The target is a DUF4316 domain-containing protein from Clostridium, or possibly one domain of it. Its site is built from helices, with a hydrophobic patch bordered by charged and polar side chains.

Target sequence: MSCENDEIQRRIDRMNEKIENANRIDEIISTTEAYTRTERHLEQHSDINEPDNIRHTKEIQEKRKRDVENLKNKIVFGETFGESEYENLLENYAATEEYIEKNSDNLDKNSLKSLKRKQENREEKMNELK

The starting design is a 78-residue minibinder: MSRFRRLSPRERRRLIREGRADVLVLLEIMYGALSGLGVSEAEIERAARSILEAFESGRDTPADAFARARRYLRRVLA

The predicted pose of the binder on its target:
Amino acid sequence: MSCENDEIQRRIDRMNEKIENANRIDEIISTTEAYTRTERHLEQHSDINEPDNIRHTKEIQEKRKRDVENLKNKIVFGETFGESEYENLLENYAATEEYIEKNSDNLDKNSLKSLKRKQENREEKMNELK
Amino acid sequence: MSRFRRLSPRERRRLIREGRADVLVLLEIMYGALSGLGVSEAEIERAARSILEAFESGRDTPADAFARARRYLRRVLA
Repeated sequence: MSCENDEIQRRIDRMNEKIENANRIDEIISTTEAYTRTERHLEQHSDINEPDNIRHTKEIQEKRKRDVENLKNKIVFGETFGESEYENLLENYAATEEYIEKNSDNLDKNSLKSLKRKQENREEKMNELK
Repeated sequence: MSRFRRLSPRERRRLIREGRADVLVLLEIMYGALSGLGVSEAEIERAARSILEAFESGRDTPADAFARARRYLRRVLA
């Protein structure tokens, strides 16, 4: 009985992660669009704008770059990226290894290759954090 | 249909030039995300080339390029 509830909860968690990653993609795209529009505005008006306005705009642009990078990292490395990065990567690495082991016969070749590459990226990132 | 078709040749060239930088930034970000998700470099390059060619030929606006990248990323995650 508790094993059935655990499996249902894991399926719910996977579905929620897919929904959140779709939202993160939308935010990456929207933020990139705003970033590029503002870069053109800075190029066109940099010689007539007040220095304080230019400084504030550049600060916004730097935040946008960080936000995109953070969203990318959460999609690639998992929702908890940025907390205890090493421990969270290790947990996600182990969970994905278990998933591959249990489901490799049911995964298509492209999905399996993508998961293995994702695991390679996690391992590389964990080595950087040592 | 397309706003591009109603512009003067001079205005079209300017918008394409300005939008190309935006599209290249978009493709760089798309590349990083897809590579991290384990998509092969060859597949990413084909998708990026398709998006860039549609934009540079005048068939797509920069907004269309952003929409294509969004759809591809969402499909990979599905």

All structures here are computer models, and the effects on binding are predicted by scoring those models, not measured.

The binder uses helix 1, the loop after it, and helix 3. Helix 1 runs from target R40 and T36, past V68 and I75, toward N121, while helix 3 lies over target I25, D26 and I29. Each variant adds one mutation to the template, meaning the best design so far, and is compared with it.

## Variant 1: L26F

L26F enlarges a helix 1 leucine that only grazes target I29 and T32. Predicted affinity decreases, so the starting design remains the template. The variant cannot be placed reliably on the target, which leaves the cause uncertain, but a rigid ring may not fit where leucine does.

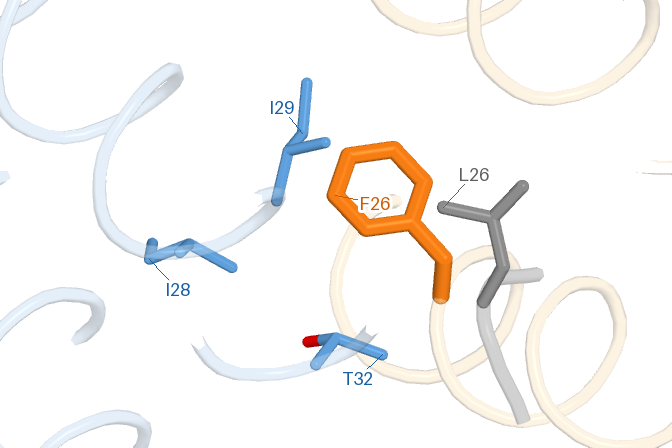
Binder mutation L26F, with the old side chain in gray, the new one in orange, and target I28, I29 and T32 in blue. Each close-up shows one of several predicted models, with close polar atoms joined by dashes; the description keeps to bonds found in a majority of the models.

## Variant 2: R74K

On helix 3, binder R74 rests against target I25 and forms a salt bridge with D26. R74K keeps the charge but exchanges the broad guanidinium for a compact amine. Predicted affinity increases, and this variant becomes the template.

The lysine keeps both interactions and also packs against target A22, suggesting that the slimmer side chain settles better along this helix. The improvement comes despite the loss of backbone hydrogen bonds from binder S35 and G36 to target N121.

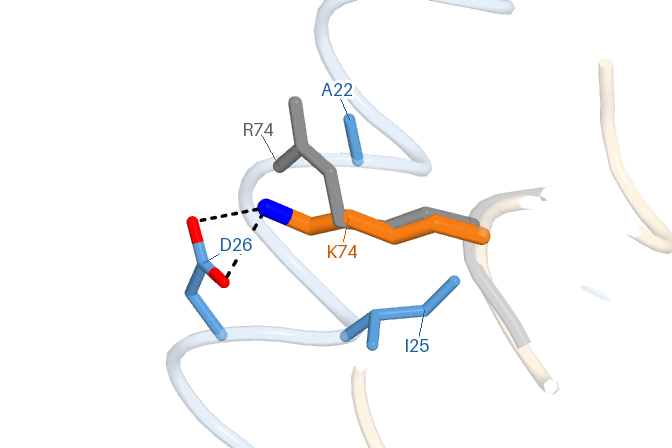
R74K beside target A22, I25 and D26.

## Variant 3: L26F with K74

L26F is now made in the template carrying K74, where the leucine still just brushes target I29 and T32. This time predicted affinity decreases sharply, again without a dependable model of the complex, and leucine stays. Two losses in two backgrounds suggest that light contact does not mean there is room for a ring.

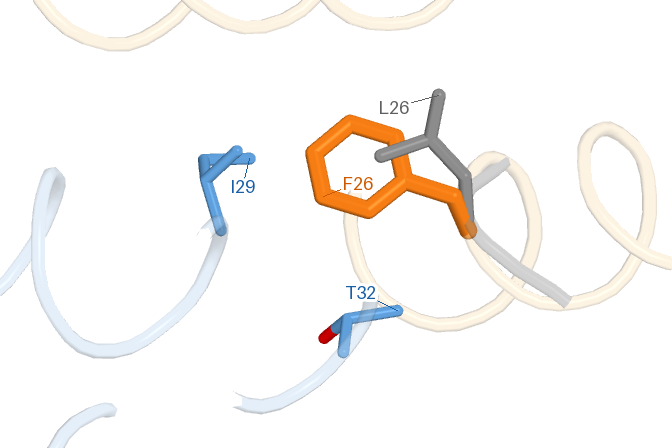
L26F laid onto the earlier design's pose, near target I29 and T32.

## Variant 4: I29V

The binder's own I29, in helix 1, packs against target T32 and V68. I29V shortens it by one carbon while keeping the beta branch. The result is an increase in predicted affinity, and valine is carried forward.

Of those two target contacts, valine retains only V68, but the backbone hydrogen bonds from binder S35 and G36 to target N121 return. A smaller side chain here may let the far end of the helix seat better.

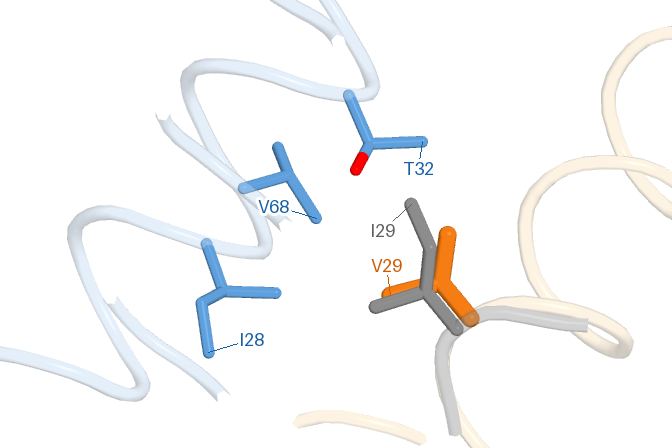
I29V with target I28, T32 and V68, the old binder laid onto the new pose.

## Variant 5: V39Y

V39Y puts a large aromatic residue in the loop after helix 1, where valine makes glancing contact with target R117. Predicted affinity decreases steeply, and the mutation is dropped. No trustworthy pose emerges to explain why. One possibility is that tyrosine disturbs the loop, which holds the backbone of neighboring G38 in a hydrogen bond with target R117.

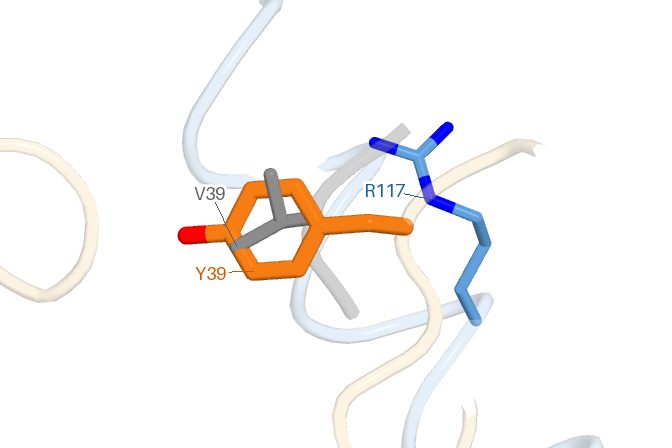
V39Y superimposed on the earlier design's pose, next to target R117.

## Variant 6: K74I

Binder K74 lies along target A22 and I25 and pairs with D26. K74I substitutes a shorter, branched, uncharged side chain. A large decrease in predicted affinity follows, so lysine is kept.

The variant's placement is too uncertain to read contacts from. Still, arginine and lysine both form the salt bridge and isoleucine cannot, so losing the charge is a likely cause, perhaps compounded by the change in shape.

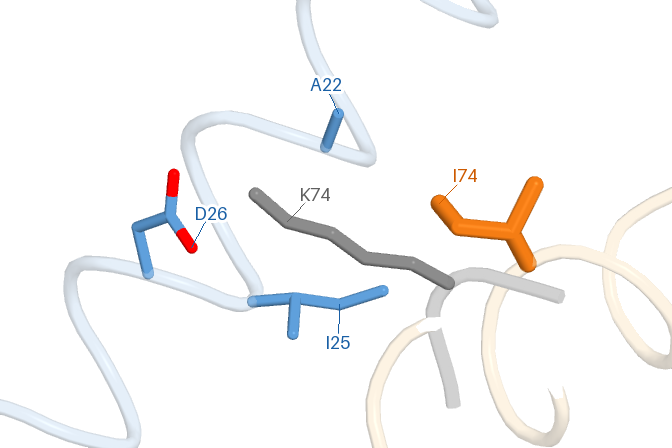
K74I and target residues A22, I25 and D26.

## Variant 7: F66H

Binder F66, on helix 3, covers target I29, T32 and E33. F66H retains a ring but makes it smaller and more polar. Predicted affinity decreases greatly, and the template keeps phenylalanine. With no reliable pose to inspect, we can only infer that histidine is a poorer match for the nonpolar parts of these target side chains and costs more to remove from water.

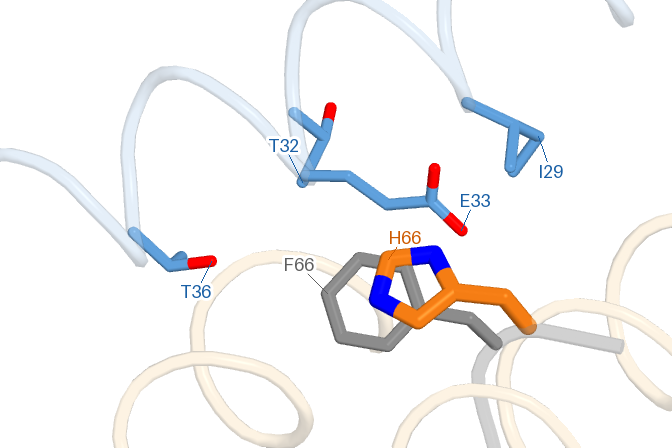
F66H facing target I29, T32, E33 and T36.

## Variant 8: E18Y

E18Y replaces a helix 1 glutamate that, in this template, skims target R40 and Q44. Predicted affinity is essentially unchanged, and E18 stays. The tyrosine makes only faint contact with target R40. This position probably lies far enough out on the rim that neither charge nor ring contributes much.

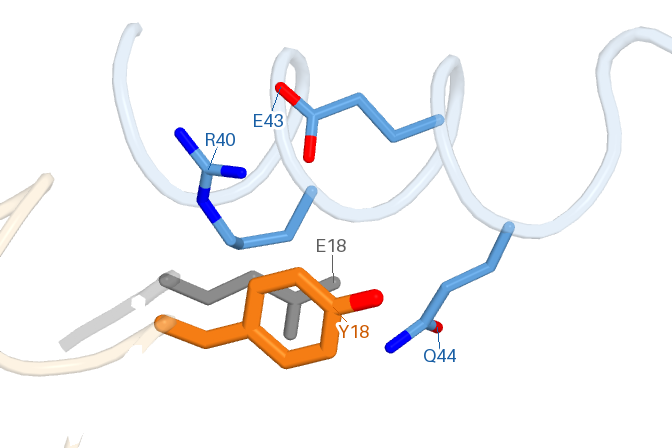
E18Y near target R40, E43 and Q44.

## Variant 9: S40H

In the binder's loop, S40 is just within reach of target R117, and S40H trades its hydroxyl for an imidazole. There is no appreciable change in predicted affinity, so the template stands. Histidine finds no consistent partner on the target, which suggests that the serine's light contact is dispensable.

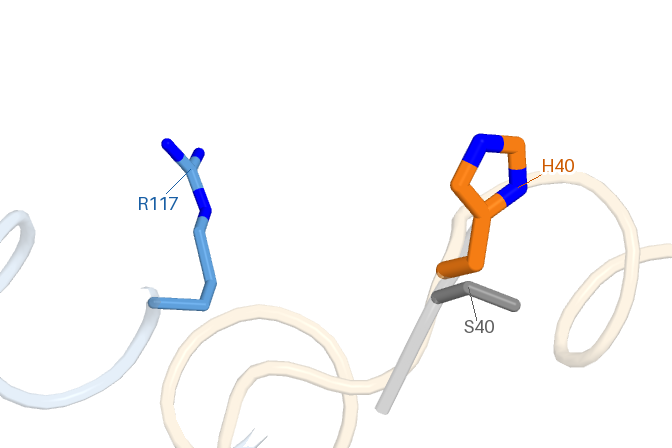
S40H shown with target R117.

## Variant 10: A33I

Binder A33, in helix 1, scarcely reaches target K72 and V76. A33I extends its methyl group into a branched hydrophobic side chain. Predicted affinity increases, making this the new template.

The isoleucine packs against target I28 and K72, and plausibly fills space that alanine leaves empty. Although lysine is charged at its tip, its hydrocarbon stem offers a good surface for such packing. Elsewhere, binder E18 gains a hydrogen bond to target Q44 and binder L77 loses contact with target N21, so the adjustment is not purely local.

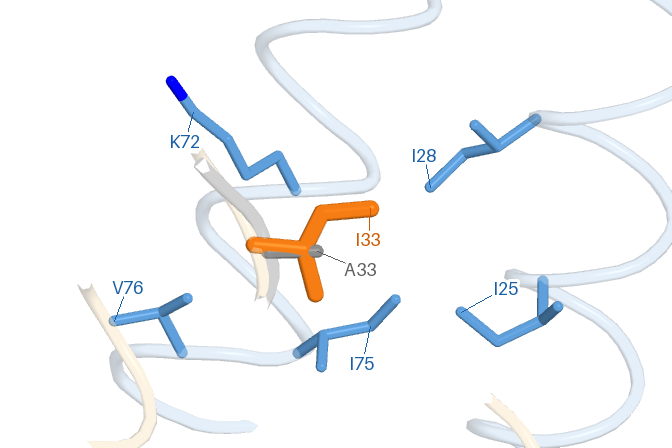
A33I among target I25, I28, K72, I75 and V76.

## Variant 11: F66N

F66N puts a small amide in place of the binder ring that lies over target I29, T32 and E33. Predicted affinity decreases, and F66 is retained.

Asparagine still touches target I29 and E33, and even hydrogen bonds to E33, but it loses T32. On helix 1, binder D22 and V25 also lose their packing against target T36 and Y35, respectively. Taken with F66H, this suggests that the position needs a broad nonpolar surface, for which a hydrogen bond is poor compensation.

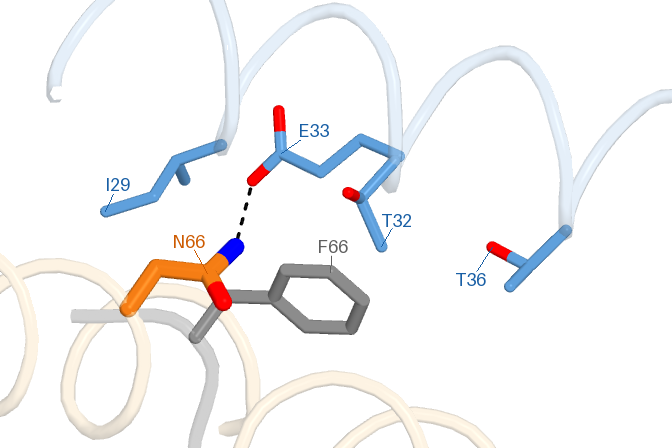
F66N opposite target I29, T32, E33 and T36.

## Variant 12: L37V

At the end of helix 1, binder L37 sits against target I75 and V76. L37V shortens the side chain and moves its branch toward the backbone. Predicted affinity holds about level, leaving leucine in the template. Valine keeps target V76 but gives up I75, so partial coverage of this hydrophobic spot appears to be enough.

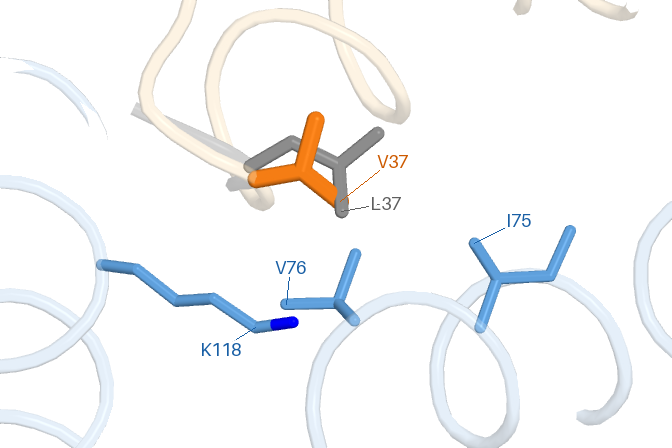
L37V with target I75, V76 and K118.

## Variant 13: V25F

V25F introduces a ring on helix 1 where valine contacts target Y35 and T36. Predicted affinity hardly moves, and the mutation is not adopted.

Phenylalanine keeps target Y35 and exchanges T36 for T32, while the hydrogen bond from binder E18 to target Q44 disappears. The gains and losses may simply balance. Unlike neighboring binder position 26, this one seems able to accommodate a ring.

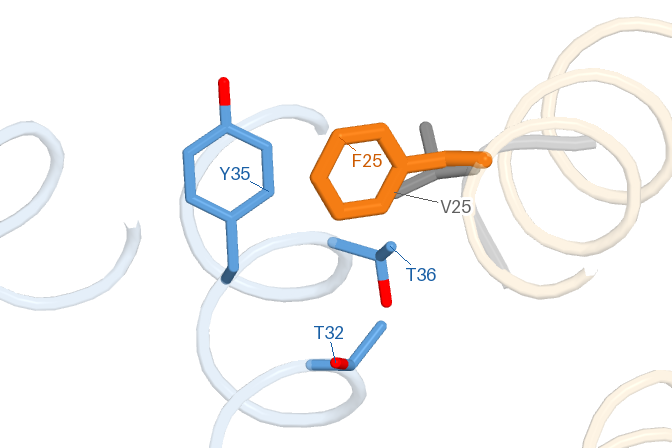
V25F alongside target T32, Y35 and T36.

## Variant 14: S40W

S40W places the largest side chain at the loop position where serine grazes target R117. Predicted affinity stays much the same, so serine remains. Tryptophan does reach a new patch, packing against target N110 and K113. Contact with these polar, probably exposed side chains may be worth too little to matter.

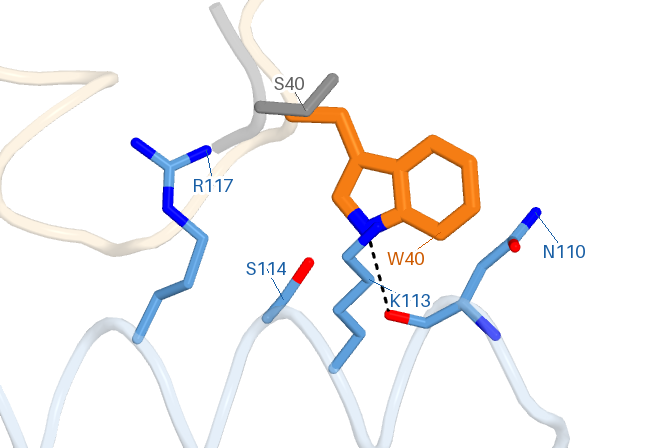
S40W near target N110, K113, S114 and R117.

## Variant 15: D22E

Binder D22, on helix 1, touches target T36 and forms a salt bridge with R40. D22E lengthens it by a methylene. This leaves predicted affinity about where it was, and the template is unaltered. Glutamate makes the same interactions, presumably because it and the target arginine are flexible enough to absorb the extra length.

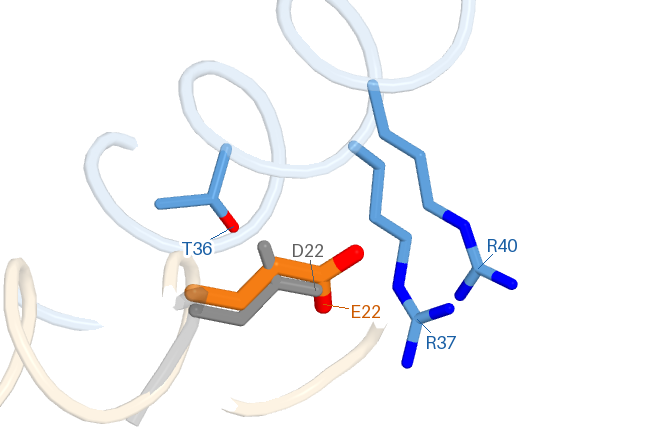
D22E beside target T36, R37 and R40.

## Variant 16: D22A

D22A removes the carboxylate from the same binder residue, which rests on target T36 and pairs with R40. Predicted affinity again shows little change, and aspartate stays.

Alanine still contacts target T36, but the salt bridge is gone, as is the hydrogen bond between binder E18 and target Q44. These polar interactions apparently contribute little overall, as is common where water competes for the same groups.

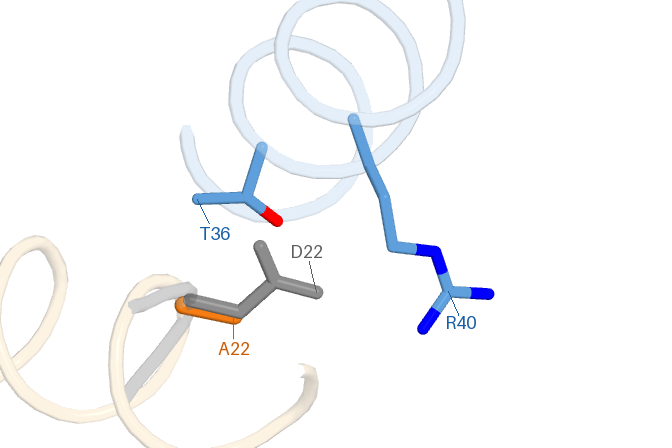
D22A with target T36 and R40.

## Variant 17: L37I

L37I swaps the binder leucine over target I75 and V76 for its beta-branched isomer. Predicted affinity is comparable, so the template keeps L37. Like valine, isoleucine packs against target V76 and loses I75, supporting the idea that the exact shape of this aliphatic side chain matters little.

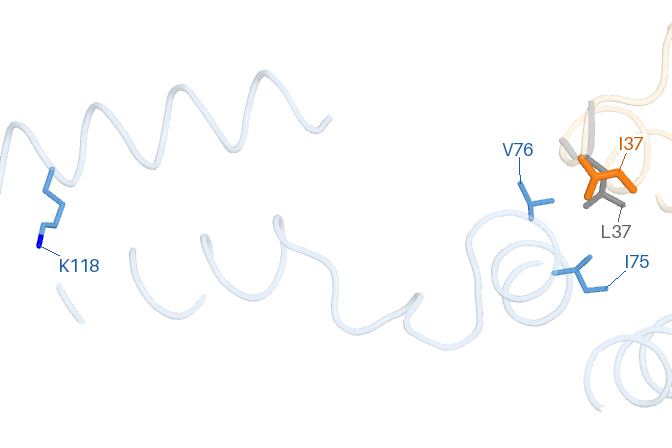
L37I next to target I75, V76 and K118.

## The final design

The best design is variant 10, which combines R74K, I29V and A33I. Its predicted affinity is far higher than that of the starting design, and its interface is modelled with confidence.

Final sequence: MSRFRRLSPRERRRLIREGRADVLVLLEVMYGILSGLGVSEAEIERAARSILEAFESGRDTPADAFARARRYLKRVLA

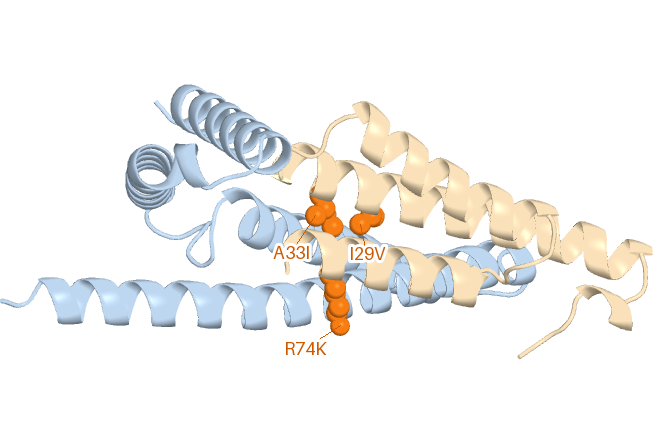
The whole final complex, with the target in pale blue, the binder in pale orange, and side chains that differ from the start as orange spheres.

## What this target wants from a binder

The predictions favor two helices whose nonpolar side chains are sized to the target's hydrophobic patch. On binder helix 3, that means phenylalanine at 66 over target I29, T32 and E33. Position 74 is best served by a flexible, positive side chain that meets target D26, with lysine preferred to arginine. Binder R70 also pairs with D26, and binder L73 and L77 cover target I25, though no variant tests these three.

On helix 1, the predictions favor a compact valine at 29 against target V68 and a larger isoleucine at 33 against target I28 and K72. Leucine, valine and isoleucine serve about equally at 37. Nearby, the backbone of binder S35, G36 and G38 hydrogen bonds to target N121 and R117, an arrangement probably worth preserving.

Binder positions 18, 22, 25 and 40 tolerate the substitutions tried but gain nothing from them. The changes to avoid, according to the predictions, are phenylalanine at 26, tyrosine at 39, a polar replacement such as histidine or asparagine at 66, and isoleucine in place of the positive charge at 74.